# Fitting a minibinder to thioredoxin

How can a small helical protein grip a surface that mixes oily side chains, exposed backbone and charged groups? Nonpolar atoms favor burial, while polar atoms need partners to replace the water they lose. Thioredoxin, the target here, presents all three kinds of surface to a 65-residue binder.

Target sequence: MSAVIITKDNFQQEVINSDKPVLLDFWAPWCGPCKMVSPIIDEIADEVFTLKVGKINVDEQQELAAEFKVMSIPTLAVVKGGVVVKKSVGAKSKADILDLVAQ

Starting binder: DDDDEAYFLQFSGSLLYSFEEDLRNGELDPELVRAARRFYDFFKKRGIKSERAERFMRFYERALQ

Predicted starting complex, target first:
């Protein structure tokens, strides 16, 4: 399953109403460290079928970034049952991301 | 969508970090240059007096002007 592009228009449906845990990747095209994380996020989206993966471009989705209190990028967030249960700042390895979502 | 001061102030640090990293590596991503100019123009036009904005503007002027 490919990562879903999340916007304010589909956020309720894709994230809040998801019947799976959701991993969110907050990024921007100009963010060098985000480019290191993005292919890892894509791998996880393709491999972990019990997880929904979304990407949020902070240049385009300023309200969503503010709602999650994202102060720097990259930032990963885990949403379960419509509630943010984890938030992690900075680039991470695939193993660390998988550990983050397993909790 | 155009001039959320909070957005520019909050993400100026991440943008500066990426910029410094690219300069250290001897490369400048065109997307980064465009974004840096966008942030610089916003801070300059608005006359923002924040330490964050001033630090970003000084770096930009030193590196790209």
């Amino acid at each position: 399953m490919s990562a879903v592009i999340i916007t304010k228009d589909n956020f309720q449906q894709e994230v809040i109403n998801s019947d799976k845990p959701v991993l969110l990747d907050f990024w921007a095209p100009w963010c060098g460290p985000c480019k290191m994380v993005s292919p890892i996020i894509d791998e996880i989206a393709d491999e972990v079928f019990t997880l929904k993966v979304g990407k949020i471009n902070v240049d385009e989705q300023q309200e969503l970034a503010a709602e999650f209190k994202v102060m720097s990028i990259p930032t990963l967030a885990v949403v379960k049952g419509g509630v943010v249960v984890k938030k992690s700042v900075g680039a991470k390895s695939k193993a660390d991301i998988l550990d983050l979502v397993a909790q | 969508d155009d001039d959320d001061e909070a957005y520019f102030l909050q993400f100026s640090g991440s943008l500066l970090y990426s910029f410094e990293e690219d300069l250290r590596n001897g490369e400048l991503d065109p997307e980064l240059v465009r974004a840096a100019r966008r942030f610089y123009d916003f801070f300059k036009k608005r006359g923002i007096k924040s330490e964050r904005a001033e630090r970003f503007m000084r770096f930009y002027e030193r590196a790209l002007q």

Every structure and binding outcome here is computed, and none comes from experiment. Each step alters the binder and is compared with the reference, the best design so far.

## Helix 1 and the binder's loop

Step 1. Would Ser14→Val, in helix 1, be a gain or a loss for binding?

Result: A predicted loss. Serine rests against the target's Trp30 and hydrogen-bonds to the backbone of Ile73. Valine has no hydroxyl for that bond, but this variant cannot be placed reliably on the target, so the cause is uncertain.

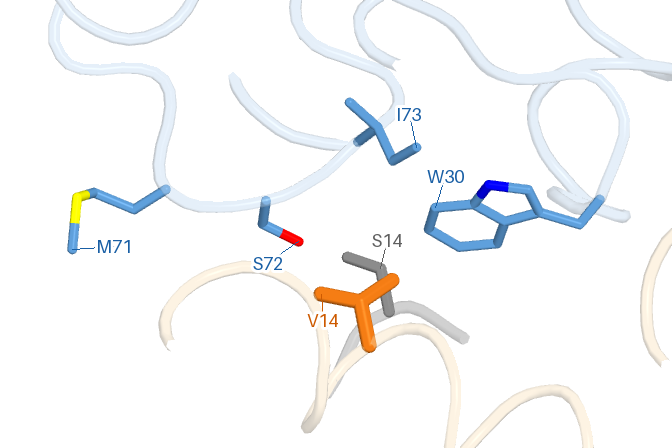
Ser14→Val near the target's Trp30 and Ile73, with the old side chain gray, the new one orange and target residues blue. The close-ups each come from a single predicted structure, whose polar contacts are dashed; some don't hold up in repeat predictions, and the text doesn't count them.

Step 2. Suppose we introduce Tyr7→His, also in helix 1. What happens to binding?

Result: Predicted binding stays put. Tyrosine lies against the target's Asp59 and Gln62 and hydrogen-bonds to Asp59. Histidine keeps only the Gln62 contact, suggesting that the bond is dispensable.

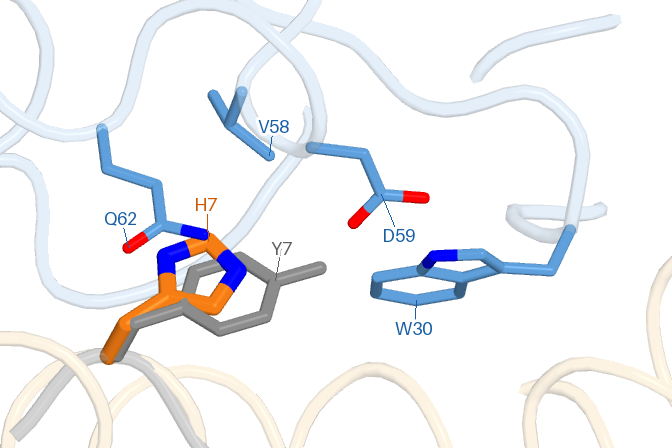
Tyr7→His beside the target's Val58, Asp59 and Gln62.

Step 3. Would Asp4→Glu, near the start of helix 1, be worth keeping?

Result: Not especially; predicted binding barely changes. Either acid only grazes the target's Gln62. Elsewhere, the binder's Tyr7 reaches the target's Val58, while binder Asp3 comes close to the like-charged target Glu63.

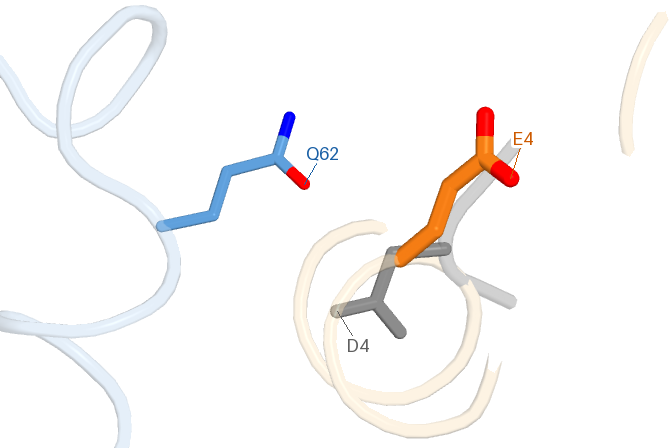
Asp4→Glu near the target's Gln62.

Step 4. Does Asp29→Ser, in the binder's loop, make the association less stable?

Result: No, modelled stability is about the same. A salt bridge to the target's Lys35 gives way to a glancing contact. Water may compete well enough to make this ion pair worth little. The starting design remains the reference.

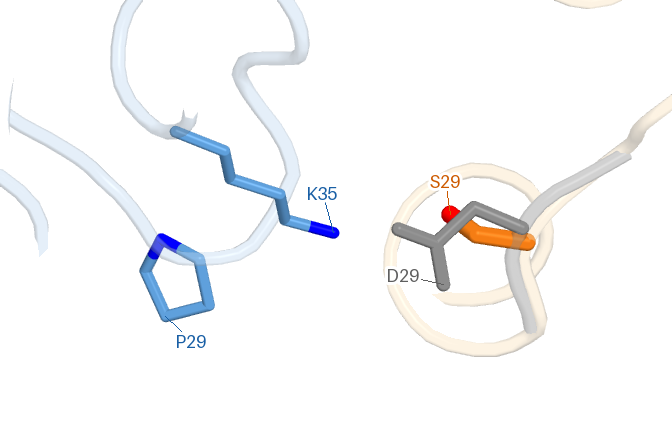
Asp29→Ser near the target's Pro29 and Lys35.

## The middle of helix 1

Step 5. Is Gln10→Asn likely to make the binder stickier?

Result: Yes, it is predicted to be far stickier, and this design becomes the reference. Both amides sit against the target's Met71. Asparagine is one carbon shorter and may fit more comfortably, but the contacts do not explain so large a gain.

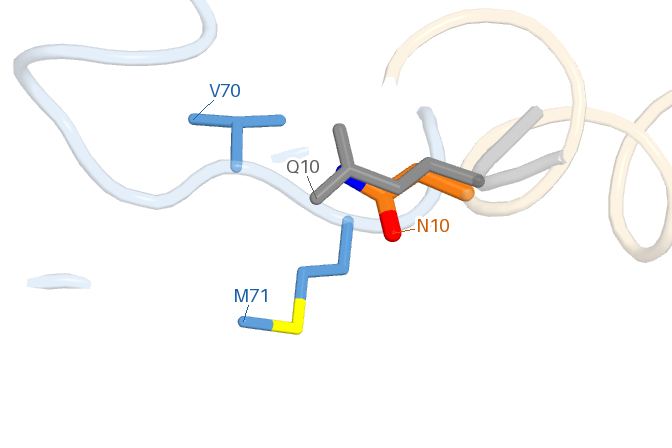
Gln10→Asn beside the target's Val70 and Met71.

Step 6. With Asn10 in place, does Ser14→Val raise, lower or preserve binding?

Result: It sharply lowers predicted binding. Valine still touches the target's Trp30 but makes no bond to the Ile73 backbone, and the binder's Phe11 loses contact with target Ala65. A branched, nonpolar side chain may sit poorly against this polar backbone.

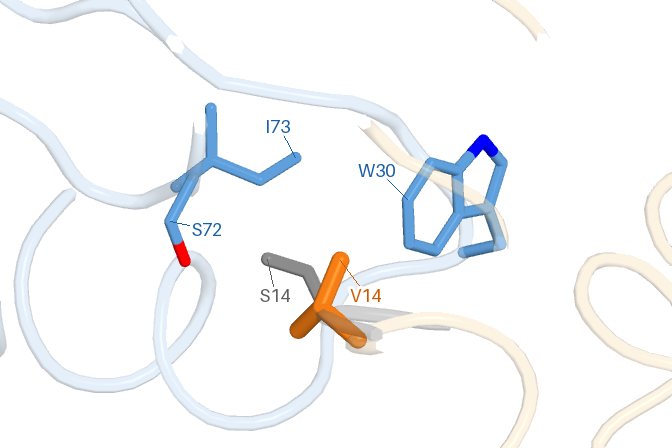
Ser14→Val among the target's Trp30, Ser72 and Ile73.

Step 7. Would Tyr17→Gln be a gain or a loss?

Result: A loss in predicted binding. Tyrosine covers the target's Pro33, whereas glutamine finds no lasting partner. Aromatic rings stack well on proline, and a flexible amide is probably a poor replacement.

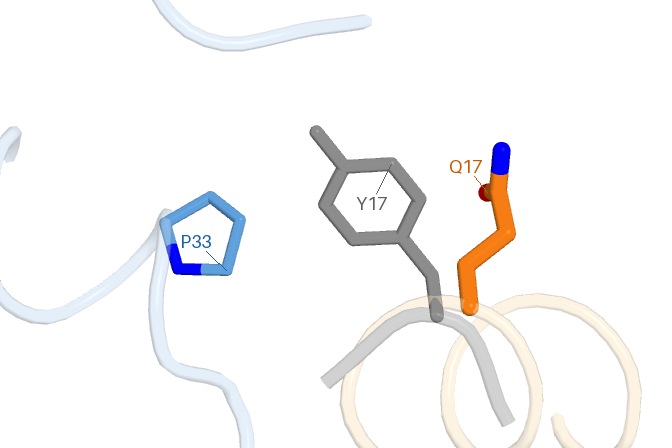
Tyr17→Gln beside the target's Pro33.

Step 8. What happens if we introduce Tyr7→His into this reference?

Result: Computed binding holds steady. Histidine gives up tyrosine's contact and hydrogen bond with the target's Asp59, but leans on Val58 and Gln62. The smaller ring apparently covers this patch adequately.

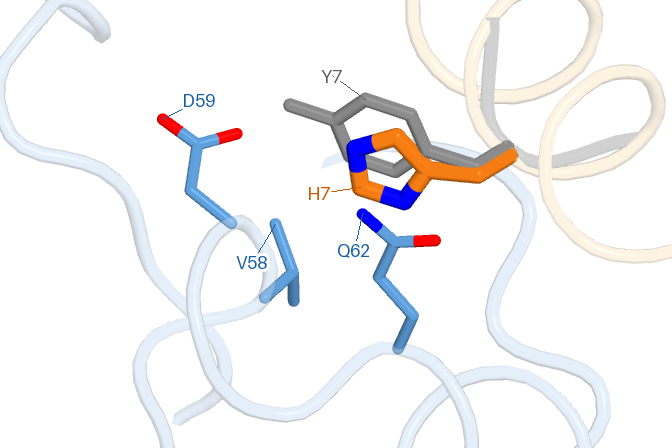
Tyr7→His against the target's Val58, Asp59 and Gln62.

## Around the target's Trp30 and Gln62

Step 9. Would Asp4→Leu/Ser18→Met, both in helix 1, be worth adopting?

Result: Not especially; predicted binding hardly moves. Leucine, like aspartate, only brushes the target's Gln62. Methionine trades serine's bond to the target's Gly32 backbone for packing against Trp30, Cys31 and Pro33.

Meanwhile, binder Ser14 loses its bond to target Ile73, binder Tyr17 leaves target Pro33, and binder Asp3 presses against the like-charged target Glu63. New packing may offset these costs, though the two substitutions cannot be judged separately.

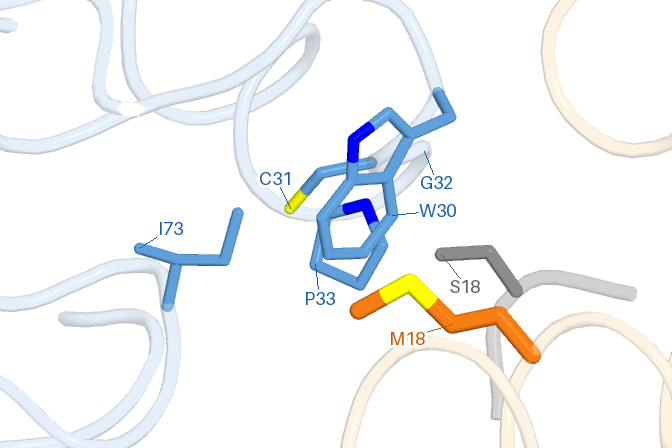
Ser18→Met beside the target's Trp30, Cys31, Gly32 and Pro33.

Step 10. Does Tyr7→Phe make the association less stable?

Result: No, predicted stability is much the same. Removing the hydroxyl removes the hydrogen bond to the target's Asp59, yet the ring rests on Val58, Asp59 and Gln62. The ring seems to matter more than the bond.

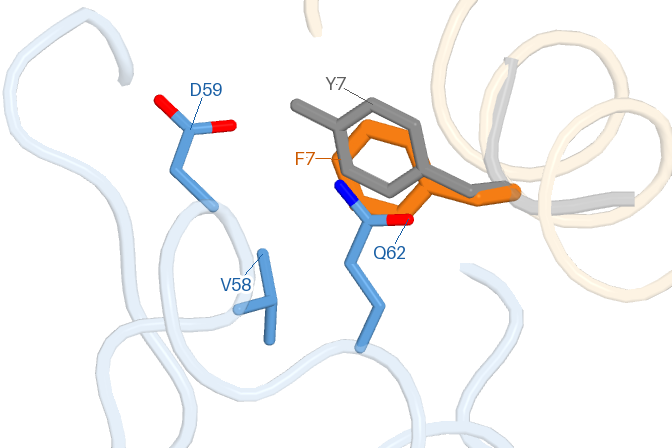
Tyr7→Phe against the target's Val58, Asp59 and Gln62.

Step 11. Is Asp4→Glu/Leu32→Val likely to make the binder stickier?

Result: Yes, likely stickier by prediction, and the pair enters the reference. Position 4 still only skims the target's Gln62, and valine in helix 2 touches Trp30 as leucine did. Binder Glu31 now also reaches that tryptophan, while binder Asp3 approaches target Glu63.

The smaller valine may let helix 2 settle closer. Asp4→Glu made little difference earlier, which points toward valine, but Leu32→Val is never tested alone.

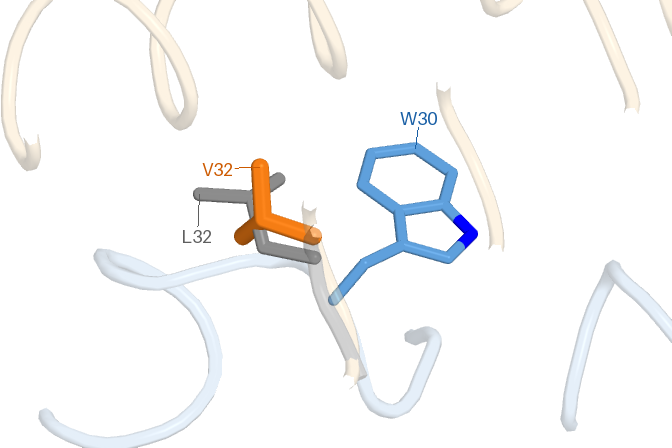
Leu32→Val beside the target's Trp30.

Step 12. Does Phe11→Asn, in helix 1, raise, lower or preserve binding?

Result: It greatly lowers predicted binding. Phenylalanine nestles among the target's Trp30, Val58, Ala65, Val70, Met71, Ser72 and Ile73. Asparagine keeps the Trp30 contact and hydrogen-bonds to the Met71 and Ile73 backbone, while binder Tyr7 shifts from target Asp59 toward Met71. The new bonds probably cannot repay the loss of a ring filling this largely nonpolar pocket.

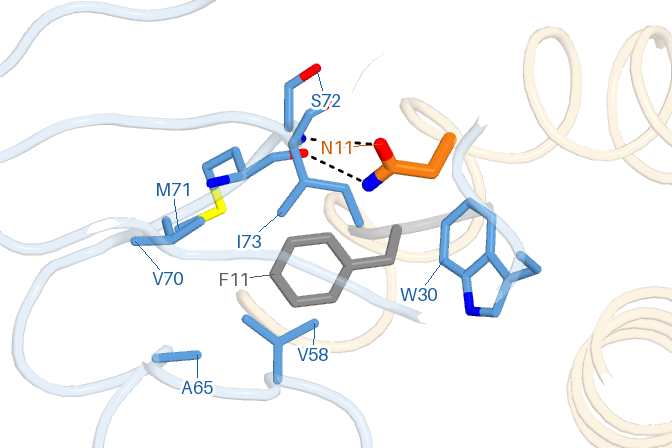
Phe11→Asn among the target's Trp30, Val58, Met71 and Ile73.

Step 13. Would Asp29→Ala, in the loop, be a gain or a loss?

Result: Neither one, as modelled. Alanine forfeits the salt bridge to the target's Lys35 and makes no consistent contact. The binder's Glu31 pairs with that lysine instead, which may compensate.

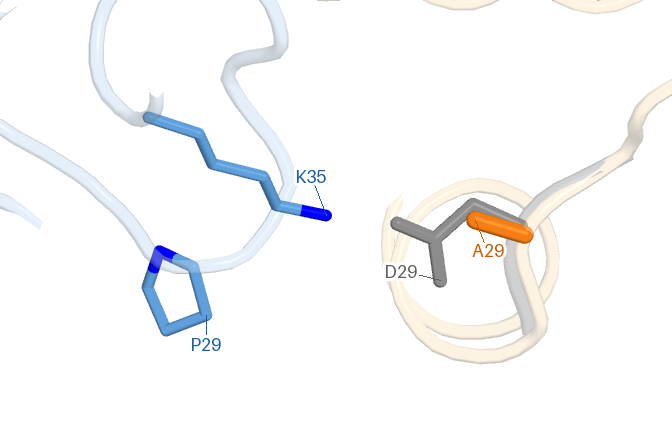
Asp29→Ala near the target's Pro29 and Lys35.

## Helix 1, from its tip inward

Step 14. Suppose we introduce Asp3→Val. What happens to binding?

Result: Predicted binding increases, and this becomes the reference. Aspartate sits near the target's Glu63, negative charge against negative charge. Valine packs against Gln62 and Glu63, so the gain plausibly combines relief of repulsion with added contact.

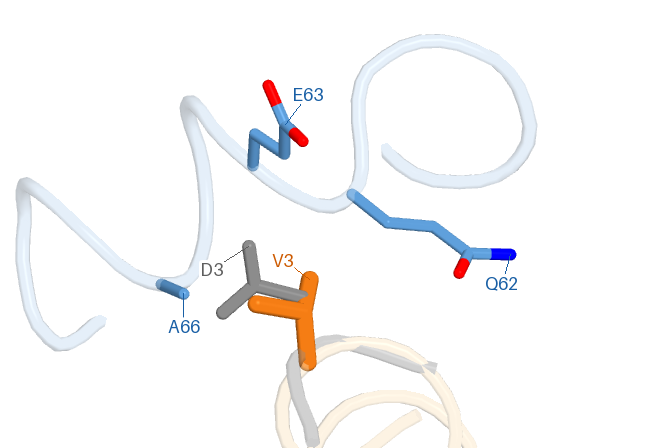
Asp3→Val beside the target's Gln62, Glu63 and Ala66.

Step 15. Would Tyr7→His be worth keeping now?

Result: Not especially; computed binding is little changed. Like tyrosine, histidine touches the target's Val58 and Gln62 and hydrogen-bonds to Asp59. It loses the packing on Asp59 and adds a bond to the Val58 backbone, apparently an even trade.

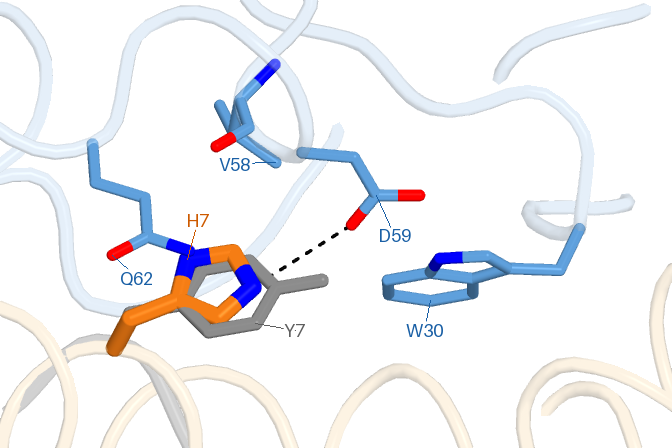
Tyr7→His near the target's Trp30, Val58, Asp59 and Gln62.

Step 16. Does Glu4→Gln/Tyr7→Val make the association less stable?

Result: Yes, it is predicted to be much less stable. Position 4 remains only just in reach of the target's Gln62. Valine at 7 touches Gln62 but loses Val58 and Asp59, and binder Val3 slips off Gln62. Losing the ring is the likelier cause, although neither substitution is isolated.

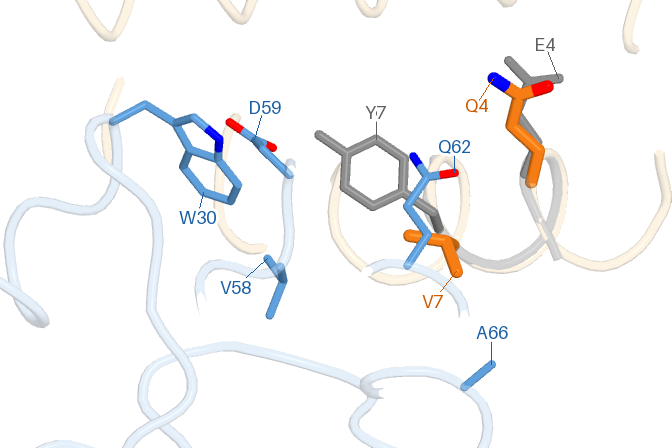
Glu4→Gln/Tyr7→Val near the target's Val58, Asp59 and Gln62.

Step 17. Is Ser14→Val likely to make this reference stickier?

Result: No, it is expected to be less sticky. Valine retains the target's Trp30 but again lacks the Ile73 bond. Binder Tyr17 also leaves target Pro33, and binder Ser18 loses its bond to the target's Gly32 backbone, suggesting that valine nudges the helix out of position.

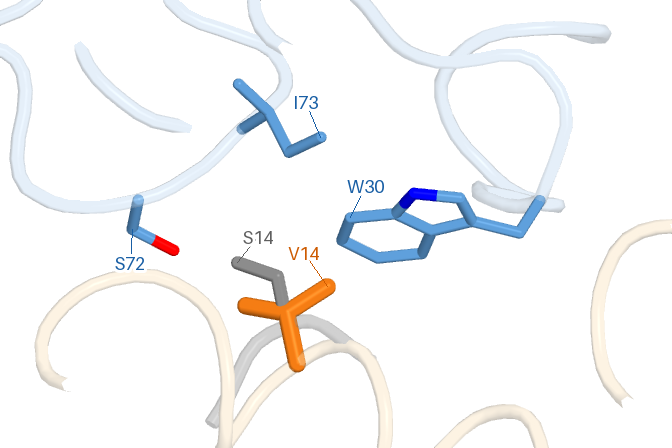
Ser14→Val beside the target's Trp30, Ser72 and Ile73.

Step 18. Does Phe11→Leu/Ser14→Val raise, lower or preserve binding?

Result: It lowers predicted binding. Leucine keeps the target's Trp30, Val58, Ser72 and Ile73 but misses Ala65, Val70 and Met71. Valine touches Trp30 and Ser72 without bonding to Ile73, and binder Tyr17 and Ser18 lose their holds on the target. Since Ser14→Val alone already costs predicted binding, leucine's share is unclear.

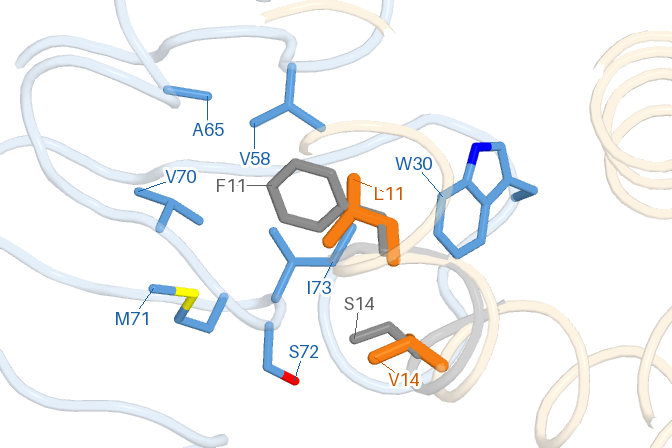
Phe11→Leu/Ser14→Val among the target's Trp30, Val58, Met71 and Ile73.

## What the thioredoxin surface asks for

The best design comes from step 14 and carries Asp3→Val/Asp4→Glu/Gln10→Asn/Leu32→Val. It is predicted to bind far better than the start, with a confidently modelled interface.

Final binder: DDVEEAYFLNFSGSLLYSFEEDLRNGELDPEVVRAARRFYDFFKKRGIKSERAERFMRFYERALQ

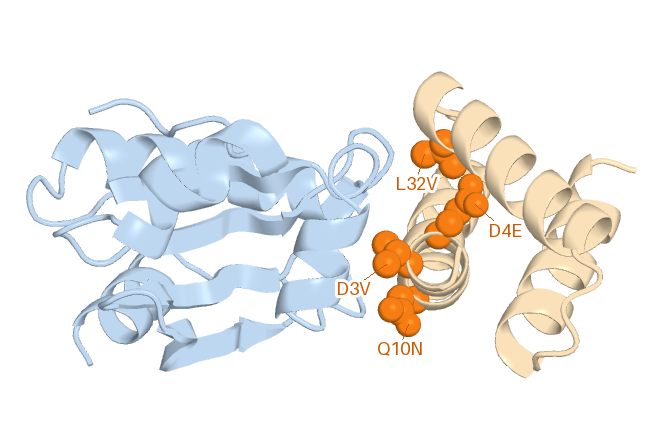
The final complex, with the target pale blue, the binder pale orange and side chains that differ from the start as orange spheres.

The predictions favor a binder helix that sets Phe11 into the pocket beside the target's Trp30, lays Tyr17 over Pro33 and places small, polar Ser14 against the Ile73 backbone. Binder position 7 accepts tyrosine, histidine or phenylalanine, suggesting a need for a ring near the target's Gln62. Asparagine is strongly preferred to glutamine at position 10, beside target Met71, and valine to aspartate at position 3, beside target Glu63.

Binder Leu15, Glu31, Val32 and Ala35 complete the cover of Trp30, though none is tested alone. The salt bridge from binder position 29 appears optional. The predictions argue against valine at 14, a small polar residue at 11, glutamine in place of the ring at 17, and negative charge facing the target's Glu63.